# Reshaping a minibinder against a bacterial DNA repair methyltransferase

The surface this binder covers has two neighboring parts: a helical stretch bearing leucines, alanine and acidic residues, and a loop beside a tryptophan. It belongs to a bacterial methylated-DNA--protein-cysteine methyltransferase, and the 93-residue minibinder meets it with its third and fourth helices. All structures and outcomes here are computed, and none has been tested by experiment.

Target sequence: MQPNFFERVYRLVRQIPRGRVASYGQIAALLGHPRAARTVGWALSALHGDEVADVPWQRVINSAGRISISRADLSADLQRALLEEEGVEFDLRGYVDWRRYGWEGLSLPEIEALWQDRT

Starting binder: SLEEEIKALEKRFYELVEKLSEEDKRKLEKNMKRLEKAIEENEPKPMIKSVVKILRIIRKAGEKGAKEVARELHKVVRQIAWLYDKLYDERNQ

In silico complex, binder last:
């Protein structure tokens, strides 16, 4: 029994360790929907209250290694500041080094375990 | 409203810091007042600086053994930052 797509995004993003980043496309691909990067973005934009509190949305950036500029300037500045507090470094052009900070993801069994109910 | 939601979270913040050491309480209350001022004056850069400093203090308090309180404080402060991001957009439309 699988949660809906937005909830699956949130559960998966919670697995990104502090100081690591993933791309929207990487999250979409791990969910079995490799073309759904925009929808991942929409899911993170739809966070409310309690879900914002524990979902580390700041750890999701674009595939180029940059914070998406499609949001308001404050949102981008806040995301960068949160990542820098986690130890993620941005170069002079605003890029993150994927070799250093990229999240390796989860195995298929690990991802499937995220959907199972826990008693 | 977003402003009312933020004020409620600020109240929750002050309630939670009562459970910390006097030293951590003092540091967090000082920085929360700076955050409140930045929000009232609609100044995003001071807001961001205050949030990051508050989160750092909370993380260190959690490492010293106040893990449950630190987790709740972390949630509250992140919610304030998220809501201010939305409030900023509203004010600048």
């Amino acid at each position: 029994m699988q949660p809906n797509f937005f909830e699956r995004v949130y559960r998966l993003v919670r697995q990104i360790p502090r100081g690591r980043v993933a791309s929207y496309g990487q999250i979409a691909a791990l969910l079995g929907h490799p073309r759904a990067a925009r929808t991942v973005g929409w899911a993170l934009s739809a966070l409310h209250g309690d879900e914002v509190a524990d979902v580390p949305w700041q750890r999701v950036i674009n595939s180029a290694g940059r914070i998406s500029i499609s949001r308001a300037d404050l949102s981008a500045d806040l995301q960068r500041a949160l990542l820098e507090e986690e130890g993620v470094e941005f170069d002079l052009r605003g890029y993150v080094d994927w070799r250093r900070y990229g999240w390796e993801g989860l195995s298929l069994p690990e991802i499937e375990a995220l959907w199972q109910d826990r008693t | 409203s977003l402003e009312e939601e933020i004020k409620a979270l600020e109240k929750r913040f002050y309630e939670l810091v009562e459970k910390l050491s006097e030293e951590d309480k003092r540091k967090l209350e000082k920085n929360m007042k700076r955050l409140e001022k930045a929000i009232e004056e609609n100044e995003p850069k001071p807001m961001i600086k205050s949030v990051v400093k508050i989160l750092r203090i909370i993380r260190k308090a959690g490492e010293k053994g106040a893990k449950e309180v630190a987790r709740e404080l972390h949630k509250v402060v992140r919610q304030i930052a998220w809501l201010y991001d939305k409030l900023y957009d509203e004010r600048n439309q």

Each mutant is made from the working design, the best so far, and compared with it. Changes are always in the binder.

## 1. R78K

Binder R78, in helix 4, hydrogen-bonds to target Q58 and the backbone of target A53 and V55. What happens with lysine?

Prediction: Computed binding is about the same, and R78 stays. Lysine keeps the bonds to V55 and Q58 and rests against target A53 and W57, so it seems to do much the same job.

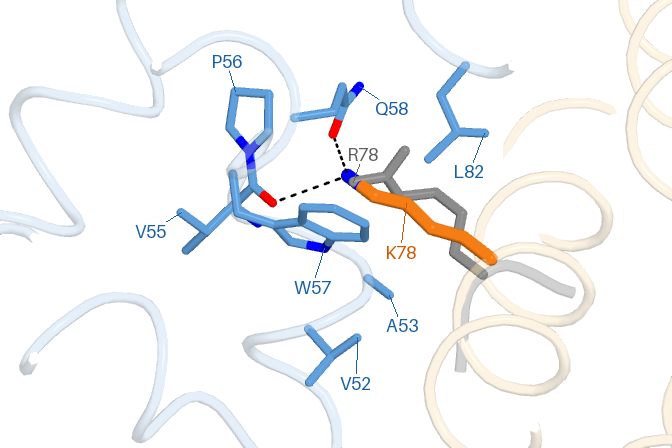
R78K, with the old side chain gray, the new one orange, and target residues including A53, V55, W57 and Q58 blue. These views use one predicted model apiece and draw its polar contacts as dashes; the text goes by what most predictions agree on, which may be fewer bonds.

## 2. Y84M

Binder Y84, also in helix 4, lies against target L74. How does methionine compare?

Prediction: The mutant outperforms in silico and becomes the working design. M84 only grazes target L74 and L78. Elsewhere, binder R78 settles against target A53, while binder P44 leaves L74. A flexible nonpolar chain may suit the leucines, but the contacts do not clearly explain the gain.

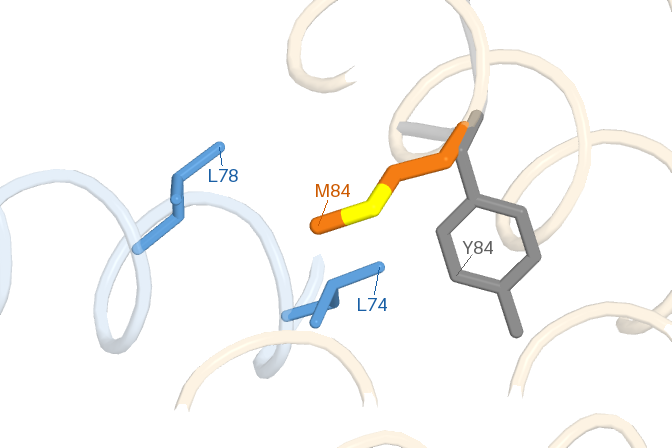
Y84M beside target L74 and L78.

## 3. R78Q

Binder R78 now touches target A53 as well as making its hydrogen bonds. What does the shorter, neutral glutamine do here?

Prediction: Computed binding goes down, so arginine remains. Q78 makes only faint contact with target A53, W57 and Q58. It probably gives up the hydrogen bonds without offering nonpolar packing in return.

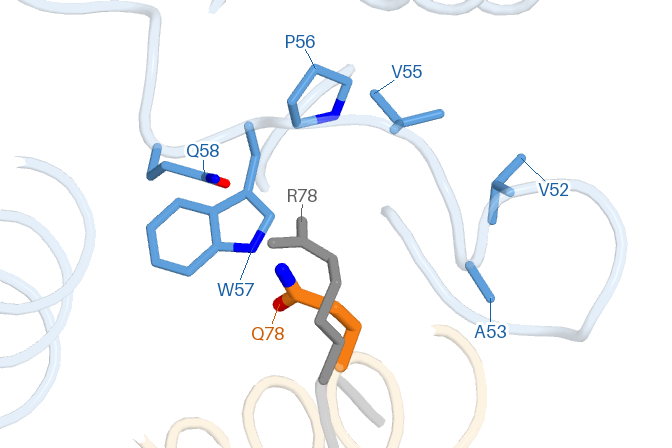
R78Q near target A53, W57 and Q58.

## 4. D85T

Binder D85, in helix 4, touches target S75 and hydrogen-bonds to its side chain and backbone. What follows from a switch to threonine?

Prediction: D85T is predicted to strengthen binding and is carried forward. T85 fits against target L74, S75 and L78, and binder A81 also reaches L78. An uncharged residue likely suits these leucines better than a carboxylate, which is costly to shield from water.

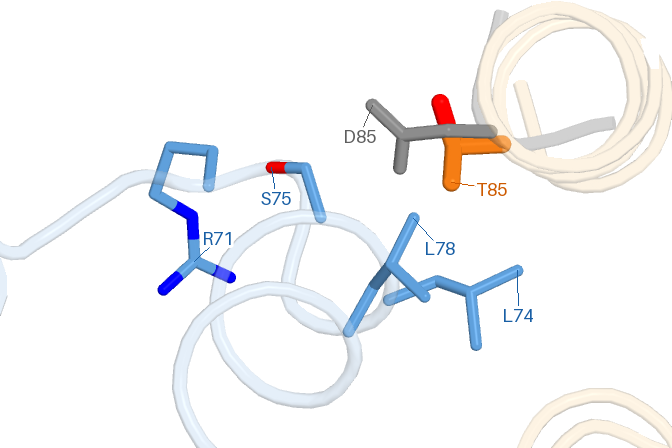
D85T among target R71, L74, S75 and L78.

## 5. K86Y

Binder K86, in helix 4, has no lasting contact with the target. Does tyrosine make a difference?

Prediction: The two designs are about level by the score, and the change is set aside. Y86 just brushes target S45, apparently too lightly to matter.

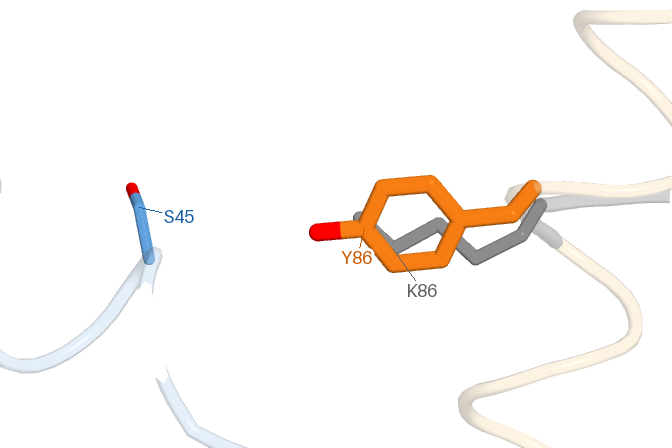
K86Y with target S45.

## 6. D89T

Binder D89, near the end of helix 4, grazes target A72. How does threonine fare?

Prediction: It is expected neither to help nor to hurt, so D89 stays. T89 finds no consistent partner, which suggests that this position contributes little.

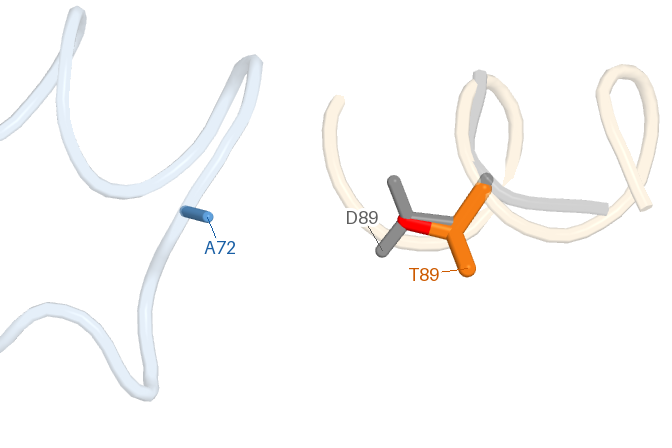
D89T with target A72.

## 7. R78M

Binder R78 touches target A53 and hydrogen-bonds to target Q58 and the backbone of target V52, A53 and V55. What if it becomes methionine?

Prediction: Computed binding holds about steady, and the working design is unchanged. M78 trades the hydrogen bonds for contact with target A53, W57 and L82. Binder R56 meets target E85, while binder Q79 leaves A53. Packing by a long nonpolar chain seems to make up for the lost bonds.

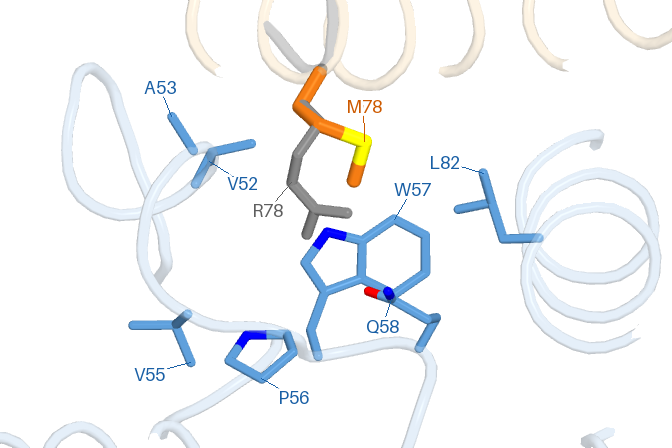
R78M among target A53, W57, Q58 and L82.

## 8. Q79T

Binder Q79, in helix 4, rests on G49 and A53 in the target's loop. What is the effect of threonine?

Prediction: The mutant performs about equally in silico and is not kept. T79 touches target V52 instead, perhaps exchanging one modest loop contact for another.

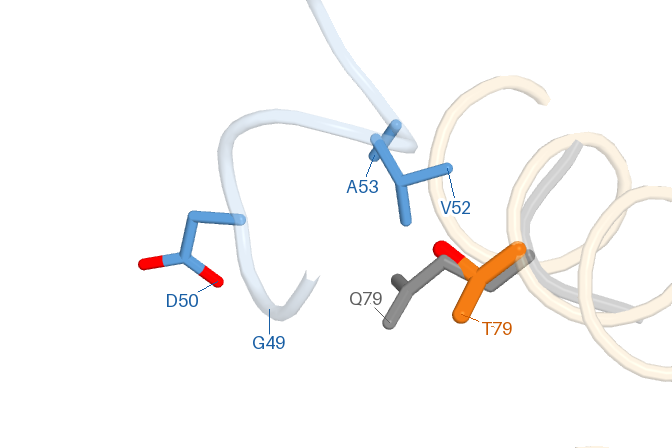
Q79T by target G49, D50, V52 and A53.

## 9. I48E

Binder I48, in helix 3, sits against target L74, D77 and L78. How does this patch receive glutamate?

Prediction: The change is predicted to weaken binding, and I48 is retained. E48 touches target D77 and A81 but neither leucine. Binder P44, V51 and W82 gain contacts, while binder A81 loses target L78. The likely costs are the lost leucine packing at position 48 and repulsion from the negative D77.

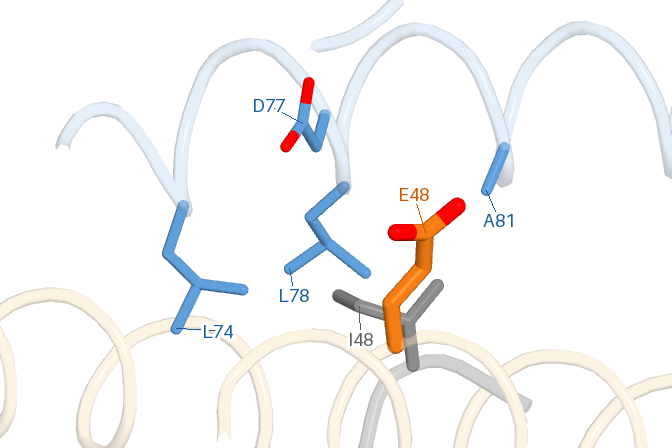
I48E facing target L74, D77, L78 and A81.

## 10. R78V/Q79H

Binder R78 bonds to the target's loop backbone and Q58, while binder Q79 touches target G49 and A53. What do valine and histidine do together?

Prediction: The pair is inferior by the score and is dropped. V78 only skims target V52, A53 and W57, and H79 keeps just G49. Valine may be too short to replace arginine's bonds with packing, though neither change is tested alone.

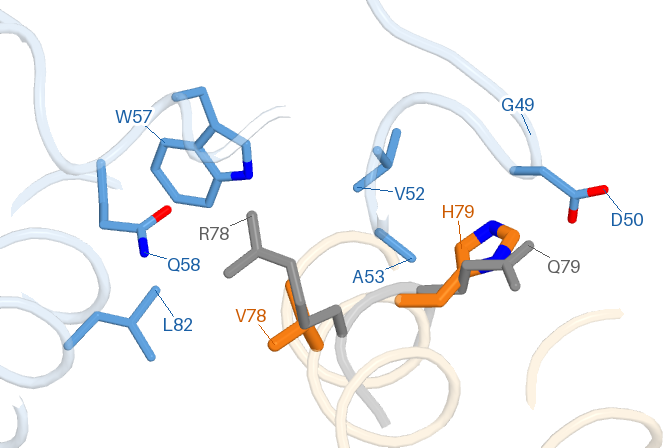
R78V/Q79H near target G49, V52, A53 and W57.

## 11. T85M

Binder T85 contacts target L74, S75 and L78. What comes of the longer methionine?

Prediction: Computed binding hardly moves, so T85 stays. M85 keeps only S75, and binder A81 loses target L78, but binder W82 gains a hydrogen bond to the backbone of target L47. These shifts may offset each other. The tie also hints that removing aspartate's charge matters more than threonine's exact shape.

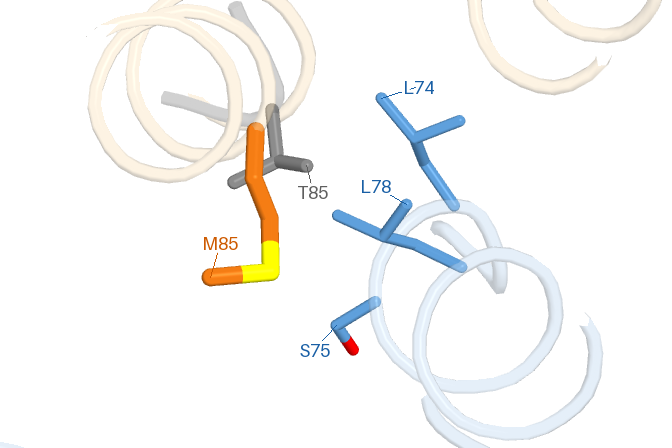
T85M beside target L74, S75 and L78.

## 12. I48F/Q79T

Binder I48 touches target L74, D77 and L78, and binder Q79 touches target G49 and A53. How do phenylalanine and threonine fare in their places?

Prediction: This mutant underperforms in silico by a wide margin and is discarded. F48 keeps the same partners, while T79 scarcely reaches A53. Binder P44 meets L74, binder K75 forms a salt bridge with target D54, and binder R78 loses its packing against A53. Since Q79T alone is neutral, suspicion falls on I48F or the combination. The ring may be too bulky, though the contacts do not show this.

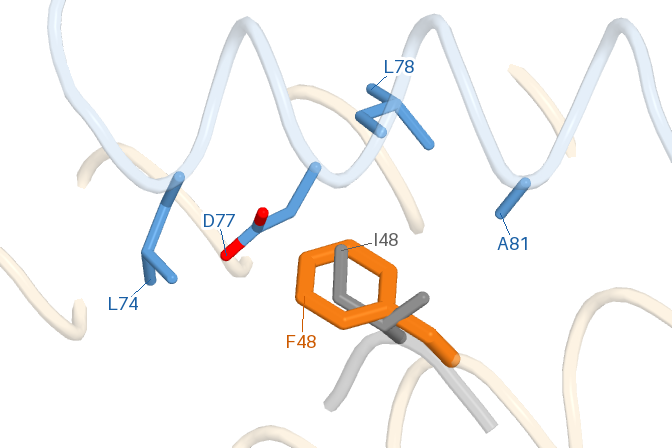
I48F facing target L74, D77, L78 and A81.

## 13. V52N

Binder V52, in helix 3, lies against target A81 and E85. What does asparagine do there?

Prediction: Computed binding goes down sharply, and valine stays. N52 hardly meets either partner. Packing is also lost between binder R59 and target R18, and between binder R78 and target A53. A polar amide probably fits this close contact poorly, loosening the interface more widely.

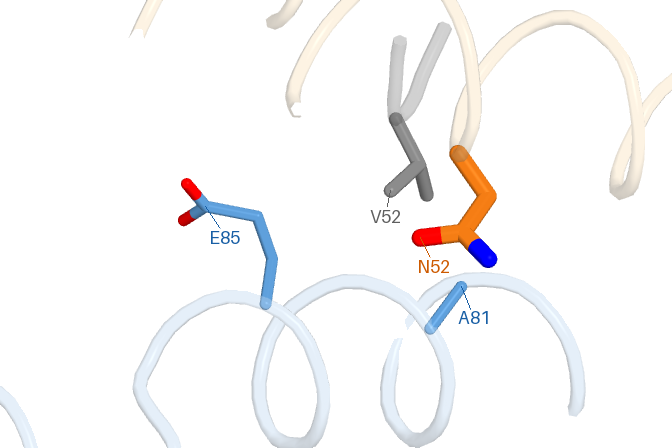
V52N opposite target A81 and E85.

## 14. Y88F

Binder Y88, in helix 4, leans on target L74. Does removing its hydroxyl matter?

Prediction: No real change in binding is expected, and Y88 remains. F88 leans on the same leucine, so the ring appears to supply the contact.

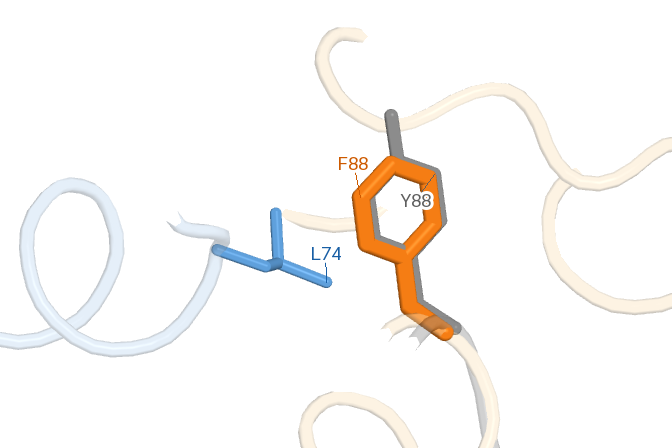
Y88F with target L74.

## 15. M47I

Binder M47, in helix 3, makes only glancing contact with target L74. How does isoleucine compare?

Prediction: The change is expected to hurt and is not adopted. I47 has no persistent target contact. So small a loss hardly explains the result, and the branched side chain may instead disturb the binder's own packing.

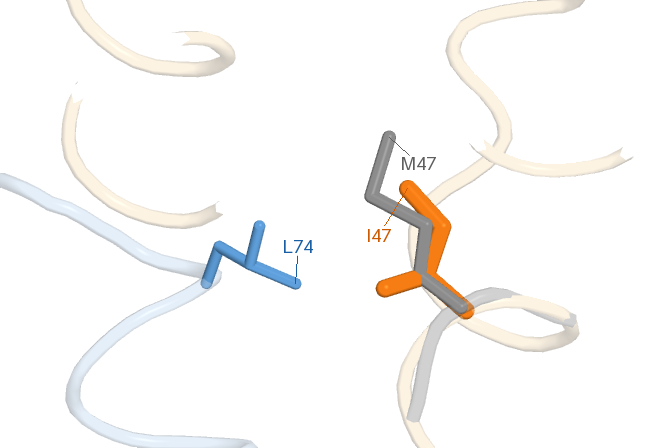
M47I with target L74.

## 16. D89P

Binder D89 lightly touches target A72. What happens with proline?

Prediction: The mutant roughly ties in silico, leaving D89 in place. P89 makes no regular contact, while binder Q79 picks up target V52. Proline usually disrupts helices but is probably tolerated this close to the chain's end.

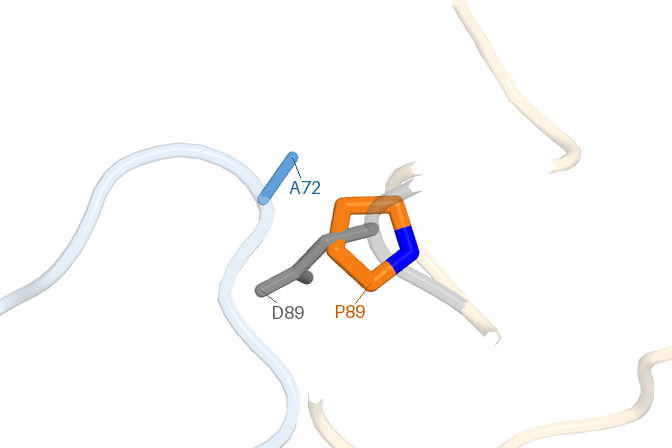
D89P with target A72.

## 17. R78M/K86Y

Binder R78 hydrogen-bonds to the target's loop backbone and Q58, while binder K86 has no stable partner. What do methionine and tyrosine do in combination?

Prediction: The mutant is superior by the score and becomes the working design. M78 rests against target W57, and Y86 against target R71. Binder R56 meets target E85, and binder K75 forms a salt bridge with target D50, although binder E72 brings a like charge near D50. Binder A81 loses target L78, and binder W82 loses target V52. Each change is neutral alone, so the gain seems to need both, perhaps through a small reseating of helix 4.

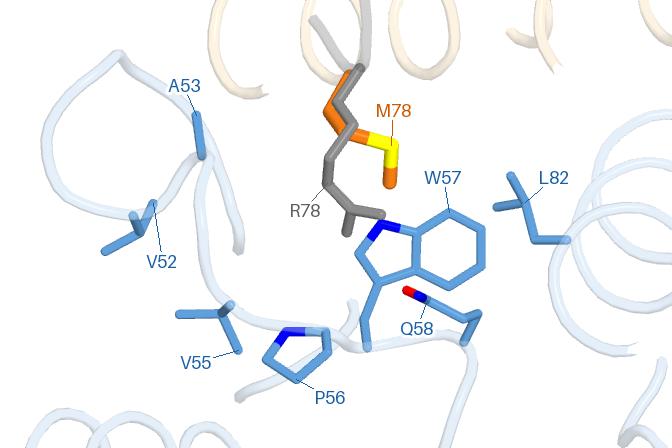
R78M among target A53, W57, Q58 and L82.

## What does this target want from a binder?

The best design overall carries R78M/Y84M/D85T/K86Y. It is far superior to the start by the score, and its interface is predicted with confidence.

Final binder: SLEEEIKALEKRFYELVEKLSEEDKRKLEKNMKRLEKAIEENEPKPMIKSVVKILRIIRKAGEKGAKEVARELHKVVMQIAWLMTYLYDERNQ

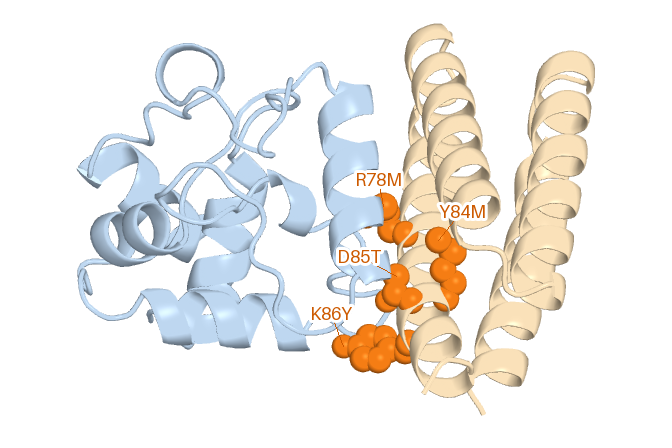
The final complex, with the target pale blue, the binder pale orange and side chains that differ from the start as orange spheres.

On binder helix 3, the predictions favor branched nonpolar side chains: I48 against target L74, D77 and L78, and V52 against target A81 and E85. They also prefer methionine to isoleucine at 47. Binder R56 and R59 form salt bridges with target E85, though neither is varied.

On helix 4, they favor methionine over tyrosine at 84 and an uncharged residue at 85. Position 78 does best with a long side chain that either bonds to the target's loop or packs beside target W57, and the best combination is M78 with Y86. Binder W82 contacts target S45, L47 and W57, but its importance is untested. Positions 79, 88 and 89 tolerate the single changes tried.

The predictions argue against an acid at 48, and probably a bulky ring there too, against asparagine at 52, and against residues at 78 that neither hydrogen-bond nor pack closely.